Biochemist: What are we starting from?

Structural biologist: A 76-residue minibinder against a cytoplasmic protein, or possibly one domain of it. Structures and binding changes alike come from a model's assessment of each interface, not from measurement.

Biochemist: The target reads: MSNLLNELANAESKTLRPEILEQLKVISGKIVACDPLISRHTPFERTIQPGAYPVIAWWHEEENCIAGAELKLSESRPVRWEMATVPGQNVEELEEGYIFGYPVDTGLGCFADLKAIEKMDELEEKLQSERGEDFISLYDDLIDDLMTEHDDEWCNAVTDEDAGLNVIIFRSGYGDGFYATYWGIDESGKIVSLVTDFQVI

The starting binder reads: MVRFPTLERQLLALARELDGTVSFEEDGDPFSPDYRVTFTLSLPASGRSFDVERVRGDIAAPSAVAVVARLREEAR

Folding the sequences together gives this model.
Amino acid sequence: MSNLLNELANAESKTLRPEILEQLKVISGKIVACDPLISRHTPFERTIQPGAYPVIAWWHEEENCIAGAELKLSESRPVRWEMATVPGQNVEELEEGYIFGYPVDTGLGCFADLKAIEKMDELEEKLQSERGEDFISLYDDLIDDLMTEHDDEWCNAVTDEDAGLNVIIFRSGYGDGFYATYWGIDESGKIVSLVTDFQVI
Amino acid sequence: MVRFPTLERQLLALARELDGTVSFEEDGDPFSPDYRVTFTLSLPASGRSFDVERVRGDIAAPSAVAVVARLREEAR
Repeated sequence: MSNLLNELANAESKTLRPEILEQLKVISGKIVACDPLISRHTPFERTIQPGAYPVIAWWHEEENCIAGAELKLSESRPVRWEMATVPGQNVEELEEGYIFGYPVDTGLGCFADLKAIEKMDELEEKLQSERGEDFISLYDDLIDDLMTEHDDEWCNAVTDEDAGLNVIIFRSGYGDGFYATYWGIDESGKIVSLVTDFQVI
Repeated sequence: MVRFPTLERQLLALARELDGTVSFEEDGDPFSPDYRVTFTLSLPASGRSFDVERVRGDIAAPSAVAVVARLREEAR
């Protein structure tokens, strides 16, 4: 079991400090966690209720990096964790210590409703069309400026202002890697959290 | 630069704990799914060494924490 997940399940962490970033707007209930710049926007098989839920960056004080990111679905405390999977992934087929997850090649992870990611793709196409040869990349032409407002550690990218759809983007711990996301389950069996573990601790 | 900084950092921390060193060899294009890095944890006092391989395009892999836990156990 991940040390991060164990600390989050135990009432108070001594090594992790929470930072509330923004609320994530959930419309479809289909949640994507990925590196937002290398696209494979497959949502997790489990869906959640539409709403707005805080995203929390869990900082490791000594390493001074984001050790994990949480979409907090309820105030109830998780007592166990289940690996989040997309269709076709079966955890019972994994060898001991193996994970399913997403690759990070740009040092960034995110949470988003599937509709927000689809709007981000449309926004990228629009920027490319408007700027032509002056367009460099989604990072250079949009995300970098947004990140600057939060010391280059995270940003809130609004992809549809009318619907309030957004993608919340954050640094992935030490950077590039392969990271799993987990559903937190409380004592009554309710899904109360979704956490990406950046394997810092 | 190594494209698996999380695993590298965790192995370096383990090496510090065990009074050893970490080296690596890489093969392939860093942006290709065939890209691989082999890390070697070397323990001079016992003369033992342990190899860990990471392939970029793998769709399932051991976590860096699981790798470190296994190597710590094997080094005992």

How does it sit?

Structural biologist: Its first helix lies against the target's Tyr174 to Asp176, Tyr179 and Gln199. Binder residues 60 to 66, a loop leading into the second helix, follow the target's Gly97 to Phe100. Binder Arg3, Arg9 and Arg56 form salt bridges with target Asp176, Glu63 and Asp105, respectively.

Biochemist: Take Pro5→Thr + Arg54→Trp. Pro5 rests on the target's Gly175 and Asp176, while Arg54 has no lasting contact. Does predicted binding go down?

Structural biologist: No, it goes up, and both mutations are kept. Thr5 and Thr6 gain backbone hydrogen bonds to target Asp176, although Arg3 loses its salt bridge. Unlike proline, threonine has a backbone NH to donate. Trp54 makes no steady contact, but neither mutation is isolated.

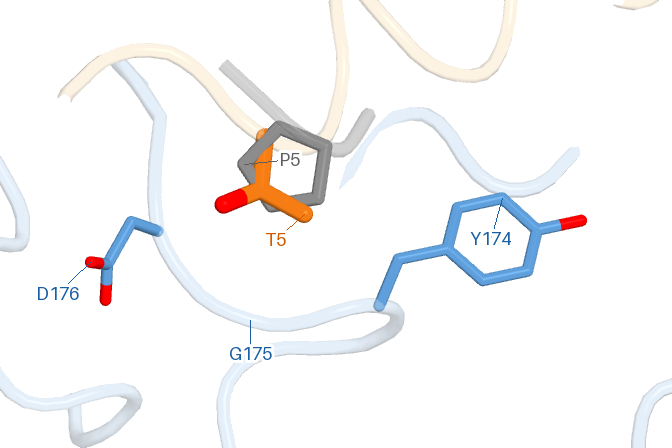
Pro5→Thr beside target Tyr174, Gly175 and Asp176, with the old side chain gray, the new one orange and target residues blue. Only one of the repeated predictions is pictured each time, with dashes for its possible hydrogen bonds; the discussion ignores those that don't recur across predictions.

Biochemist: Arg3 now only grazes the target's Val104, Asp176 and Gly177. How does Arg3→His compare with the best design so far?

Structural biologist: Predicted affinity matches closely, so Arg3 stays. His3 hydrogen-bonds to target Asp105 and the Gly177 backbone, with no evident benefit.

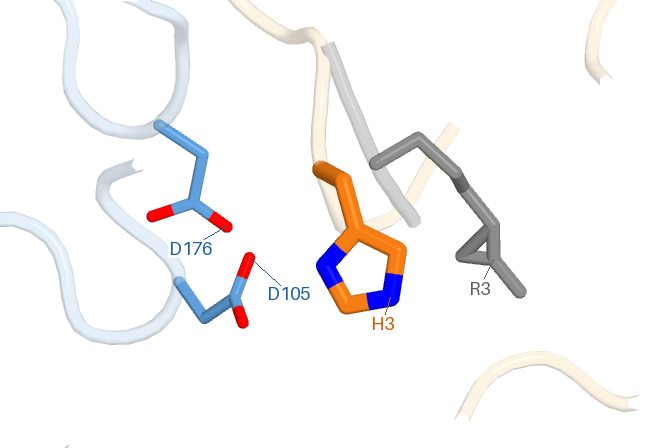
Arg3→His near target Asp105 and Asp176.

Biochemist: Gln10 hydrogen-bonds to the target's Gln199 backbone. If we make Gln10→Glu, do we lose affinity?

Structural biologist: Yes, predicted affinity falls sharply. Glu10 scarcely reaches target Tyr174 and Gln199. Glutamine's amide can donate a hydrogen bond to a backbone carbonyl and a carboxylate cannot, which probably explains it.

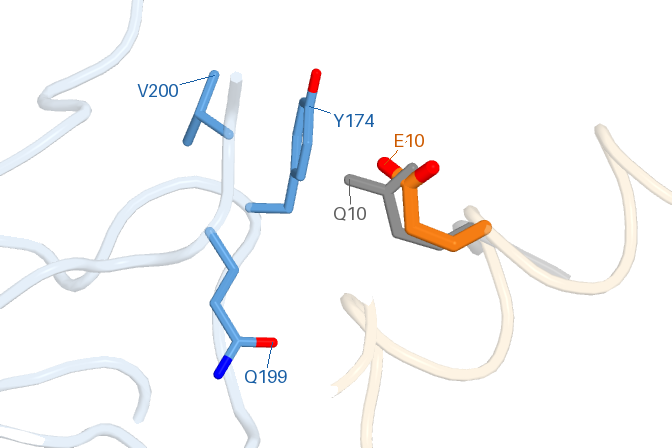
Gln10→Glu near target Tyr174, Gln199 and Val200.

Biochemist: Val2→Lys + Gln10→Ile replaces that same glutamine and a valine that brushes target Asp176. Does binding drop?

Structural biologist: Yes, it is predicted to drop. Lys2 remains peripheral, while Ile10 packs against target Ile201 without the hydrogen bond. Thr5 also loses its backbone bond. Greasy contact may be a poor substitute for a donor, though Lys2 could contribute.

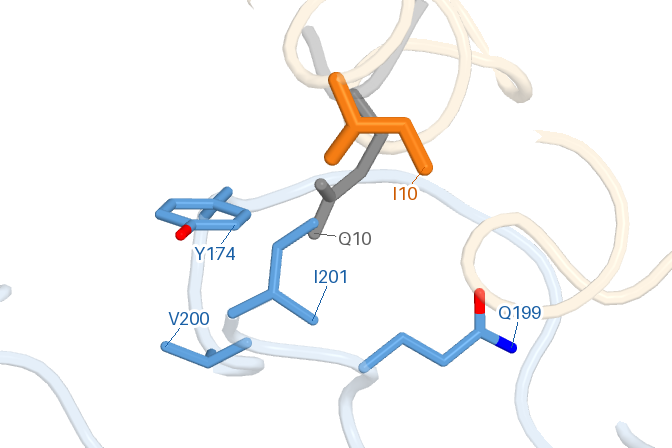
Gln10→Ile near target Gln199, Val200 and Ile201.

Biochemist: Arg9 leans on target Tyr174; Ser63 bonds backbone to backbone with target Gly97 and touches Ile99. How does Arg9→Asn + Ser63→His compare?

Structural biologist: It falls far short in predicted affinity. Asn9 hardly reaches Tyr174. His63 keeps serine's contacts and adds the target's Asp197 and Gln199, but Thr5's backbone bond and Ala66's packing disappear. Shortening one side chain or enlarging the other could be responsible.

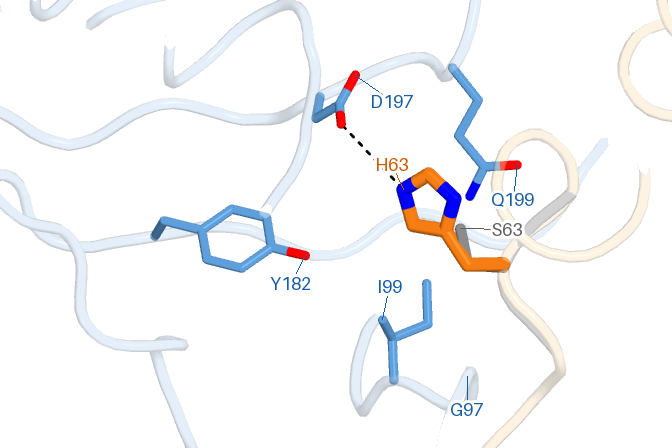
Ser63→His among target Gly97, Ile99, Asp197 and Gln199.

Biochemist: Ala60 sits against the target's Phe100. Would Ala60→Leu cost affinity?

Structural biologist: Yes, computed affinity falls, even though leucine also reaches target Leu94 and Tyr98. The contacts don't explain the loss; perhaps the bulk strains the loop's fit.

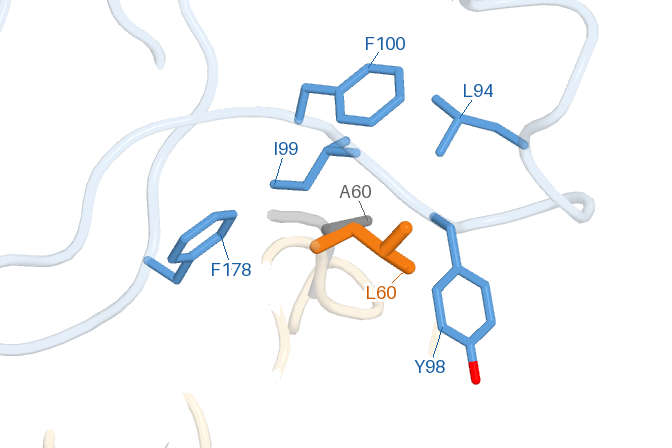
Ala60→Leu near target Leu94, Tyr98 and Phe100.

Biochemist: Thr6 hydrogen-bonds to the target's Asp176 backbone and Tyr179, and Pro62 lies on target Tyr98. Does binding weaken after Thr6→Leu + Pro62→Val?

Structural biologist: Yes, greatly, by prediction. Leu6 keeps its backbone bond and packing but has no hydroxyl for the other two hydrogen bonds. Val62 still touches Tyr98. The missing hydroxyl is a plausible cause, as is a floppier loop without proline.

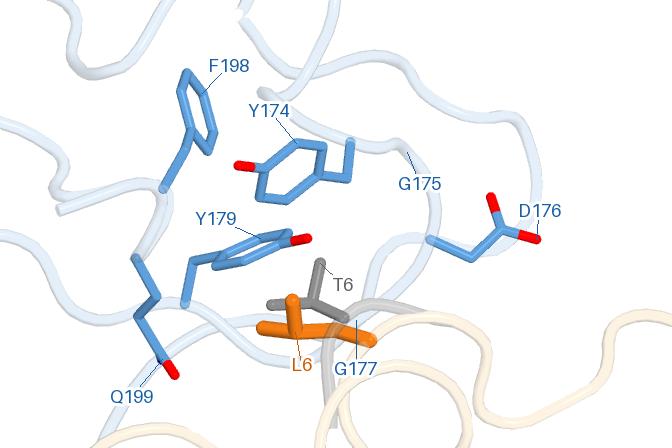
Thr6→Leu near target Asp176, Tyr179 and Gln199.

Biochemist: Back to Ala60, against target Phe100. How does Ala60→Tyr compare with the best design so far?

Structural biologist: Its predicted affinity is much lower. Tyrosine reaches the same target residues as leucine, but binder Ile59, Ser63 and Val65 lose packing. The larger replacement fares worse, suggesting that room here is limited.

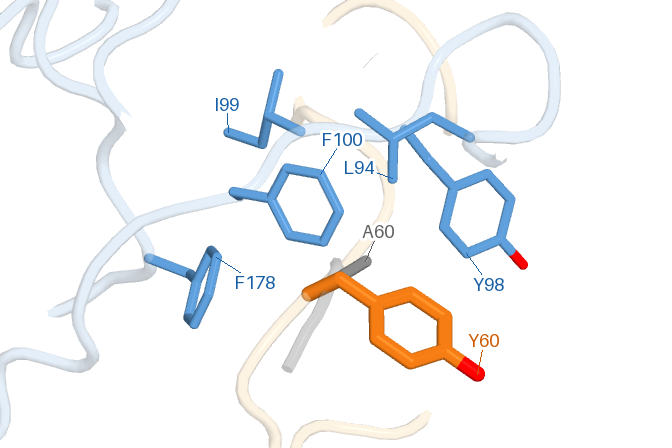
Ala60→Tyr near target Leu94, Tyr98 and Phe100.

Biochemist: If we make Gln10→His, replacing the amide bonded to target Gln199, do we lose affinity?

Structural biologist: No, the model predicts a gain, and His10 is carried forward. It keeps the bond to the Gln199 backbone, consistent with a need for a donor, which glutamate and isoleucine lack. The contacts don't show why it beats glutamine.

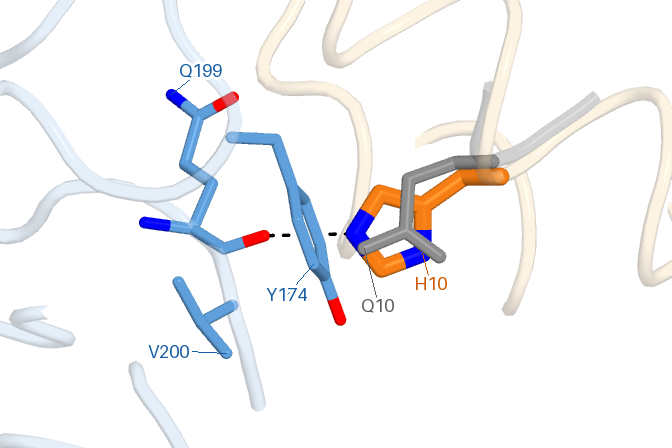
Gln10→His near target Tyr174, Gln199 and Val200.

Biochemist: Ala13 has no stable contact. Does binding go down with Ala13→Arg?

Structural biologist: No, predicted binding stays level, and Ala13 remains. Arg13 forms a salt bridge with target Glu63 while Arg9 loses its own, so one bridge seems simply to replace another.

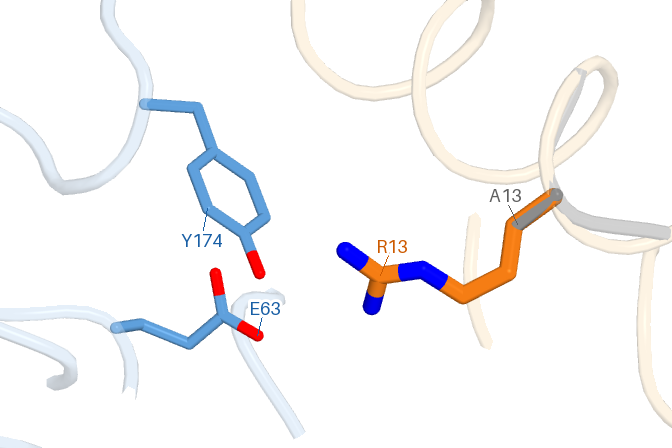
Ala13→Arg near target Glu63 and Tyr174.

Biochemist: His10 bonds to target Gln199, and Ala66 nestles against target Gly97. Where does His10→Glu + Ala66→Glu stand?

Structural biologist: Far below the best design so far in predicted affinity. The model cannot place this binder reliably, so its contacts are unknown. Glutamate at position 10 is already unfavorable alone, so Glu66's share is unclear.

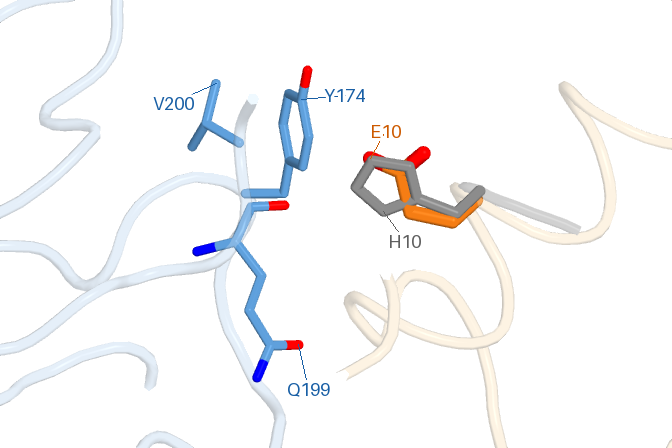
His10→Glu near target Tyr174, Gln199 and Val200, with the variant superimposed on the earlier design's pose.

Biochemist: Phe31 makes no persistent contact. Do we lose affinity with Phe31→Asp?

Structural biologist: No, computed affinity holds, and the mutation is not adopted. Asp31 also stays clear of the target, which probably explains the indifference.

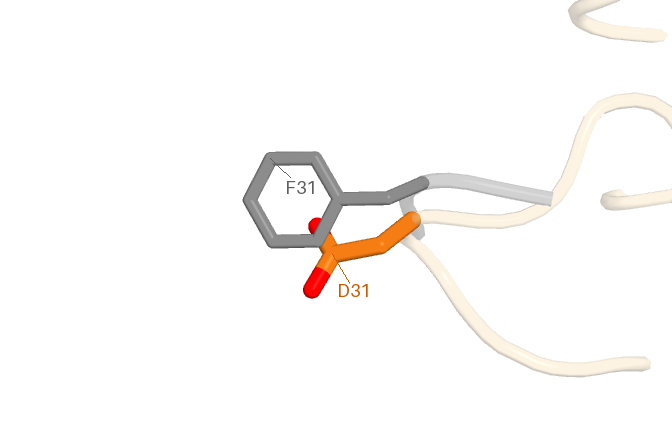
Phe31→Asp, with no target residue close enough to draw.

Biochemist: Phe4 covers the target's Gly177 and Phe178; Thr5 touches target Tyr174 and bonds to Asp176. Does Phe4→Leu + Thr5→Ser reduce binding?

Structural biologist: No, the prediction is about the same, and neither is kept. Leu4 only skims Asp176, while Ser5 hydrogen-bonds to its backbone. The aromatic packing seems dispensable in this pairing.

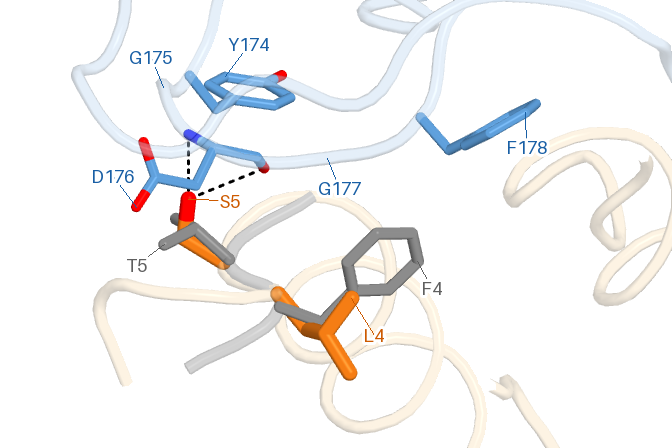
Phe4→Leu + Thr5→Ser beside target Tyr174 to Phe178.

Biochemist: Asp58 grazes target Phe178, and Ile59 rests on target Phe100. How does Asp58→Asn + Ile59→Lys compare?

Structural biologist: It is a close match in predicted affinity, so nothing changes. Asn58 is equally marginal, and Lys59 brushes several target residues, including Gln89 and Phe100. Both positions appear to be at a forgiving edge.

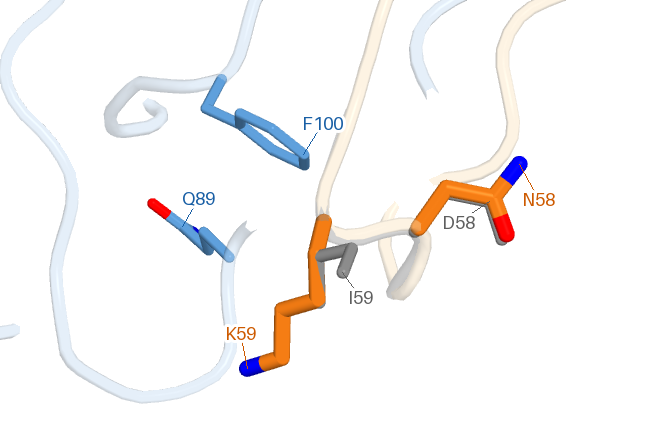
Asp58→Asn + Ile59→Lys near target Gln89 and Phe100.

Biochemist: Arg3 has just a glancing contact with target Asp176. Would Arg3→Asn lose affinity?

Structural biologist: No, predicted affinity is maintained, and Arg3 stays. Like histidine, asparagine bonds to target Asp105 and Gly177, while Phe4 loses its packing. These bonds again seem to bring no net advantage.

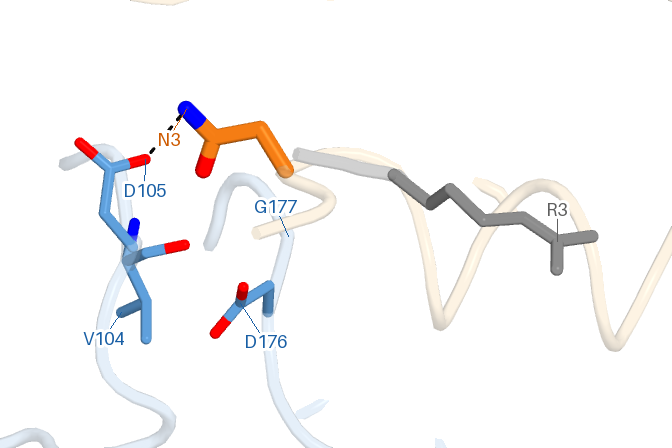
Arg3→Asn near target Asp105, Asp176 and Gly177, with the old binder superimposed on the new pose.

Biochemist: Phe4→Glu + Asp58→Leu replaces the ring on target Gly177 and Phe178 and the aspartate grazing Phe178. Does binding decline?

Structural biologist: Yes, it is predicted to decline. Neither new residue makes much contact, and binder Ile59, Ser63 and Val65 lose packing. Since leucine is tolerated at position 4, repulsion between Glu4 and target Asp176 may matter more than the lost ring, but Leu58 cannot be excluded.

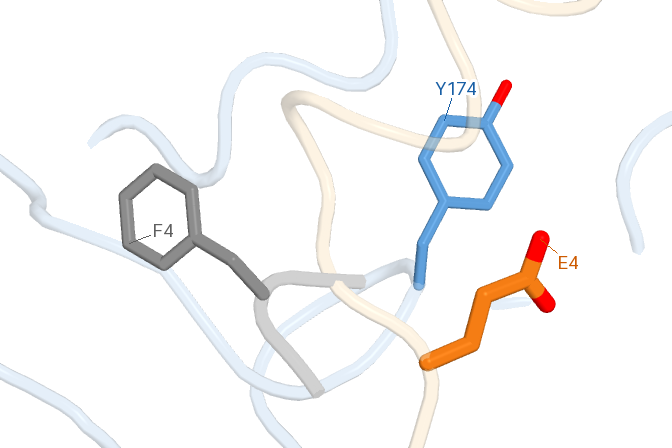
Phe4→Glu near target Tyr174, with the old binder superimposed on the new pose.

Biochemist: Which design is best overall?

Structural biologist: The one with Pro5→Thr + Arg54→Trp + Gln10→His. Its interface is confidently modelled, and its predicted binding is far better than the starting design's. It reads: MVRFTTLERHLLALARELDGTVSFEEDGDPFSPDYRVTFTLSLPASGRSFDVEWVRGDIAAPSAVAVVARLREEAR

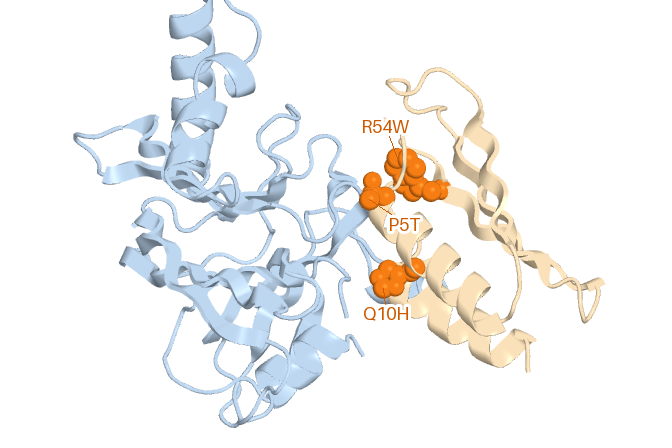
The final complex, with the target pale blue, the binder pale orange and side chains that differ from the start as orange spheres.

Biochemist: So what does this target want?

Structural biologist: The predictions favor a first helix anchored by hydrogen bonds: threonine or perhaps serine at position 5 against target Asp176, threonine at 6 reaching Asp176 and Tyr179, and a donor at 10, preferably histidine, for the Gln199 backbone. They also favor a compact loop along target Gly97 to Phe100, with alanine at 60. Arg9, Pro62, Ser63 and Ala66 are sensible to keep, though the evidence for them, as for Thr6, comes from paired mutations. Positions 3, 13, 31 and 59 look tolerant. Avoid bulk at 60, glutamate at 10 and possibly at 4, and trading the helix's hydrogen bonds for hydrophobic contact.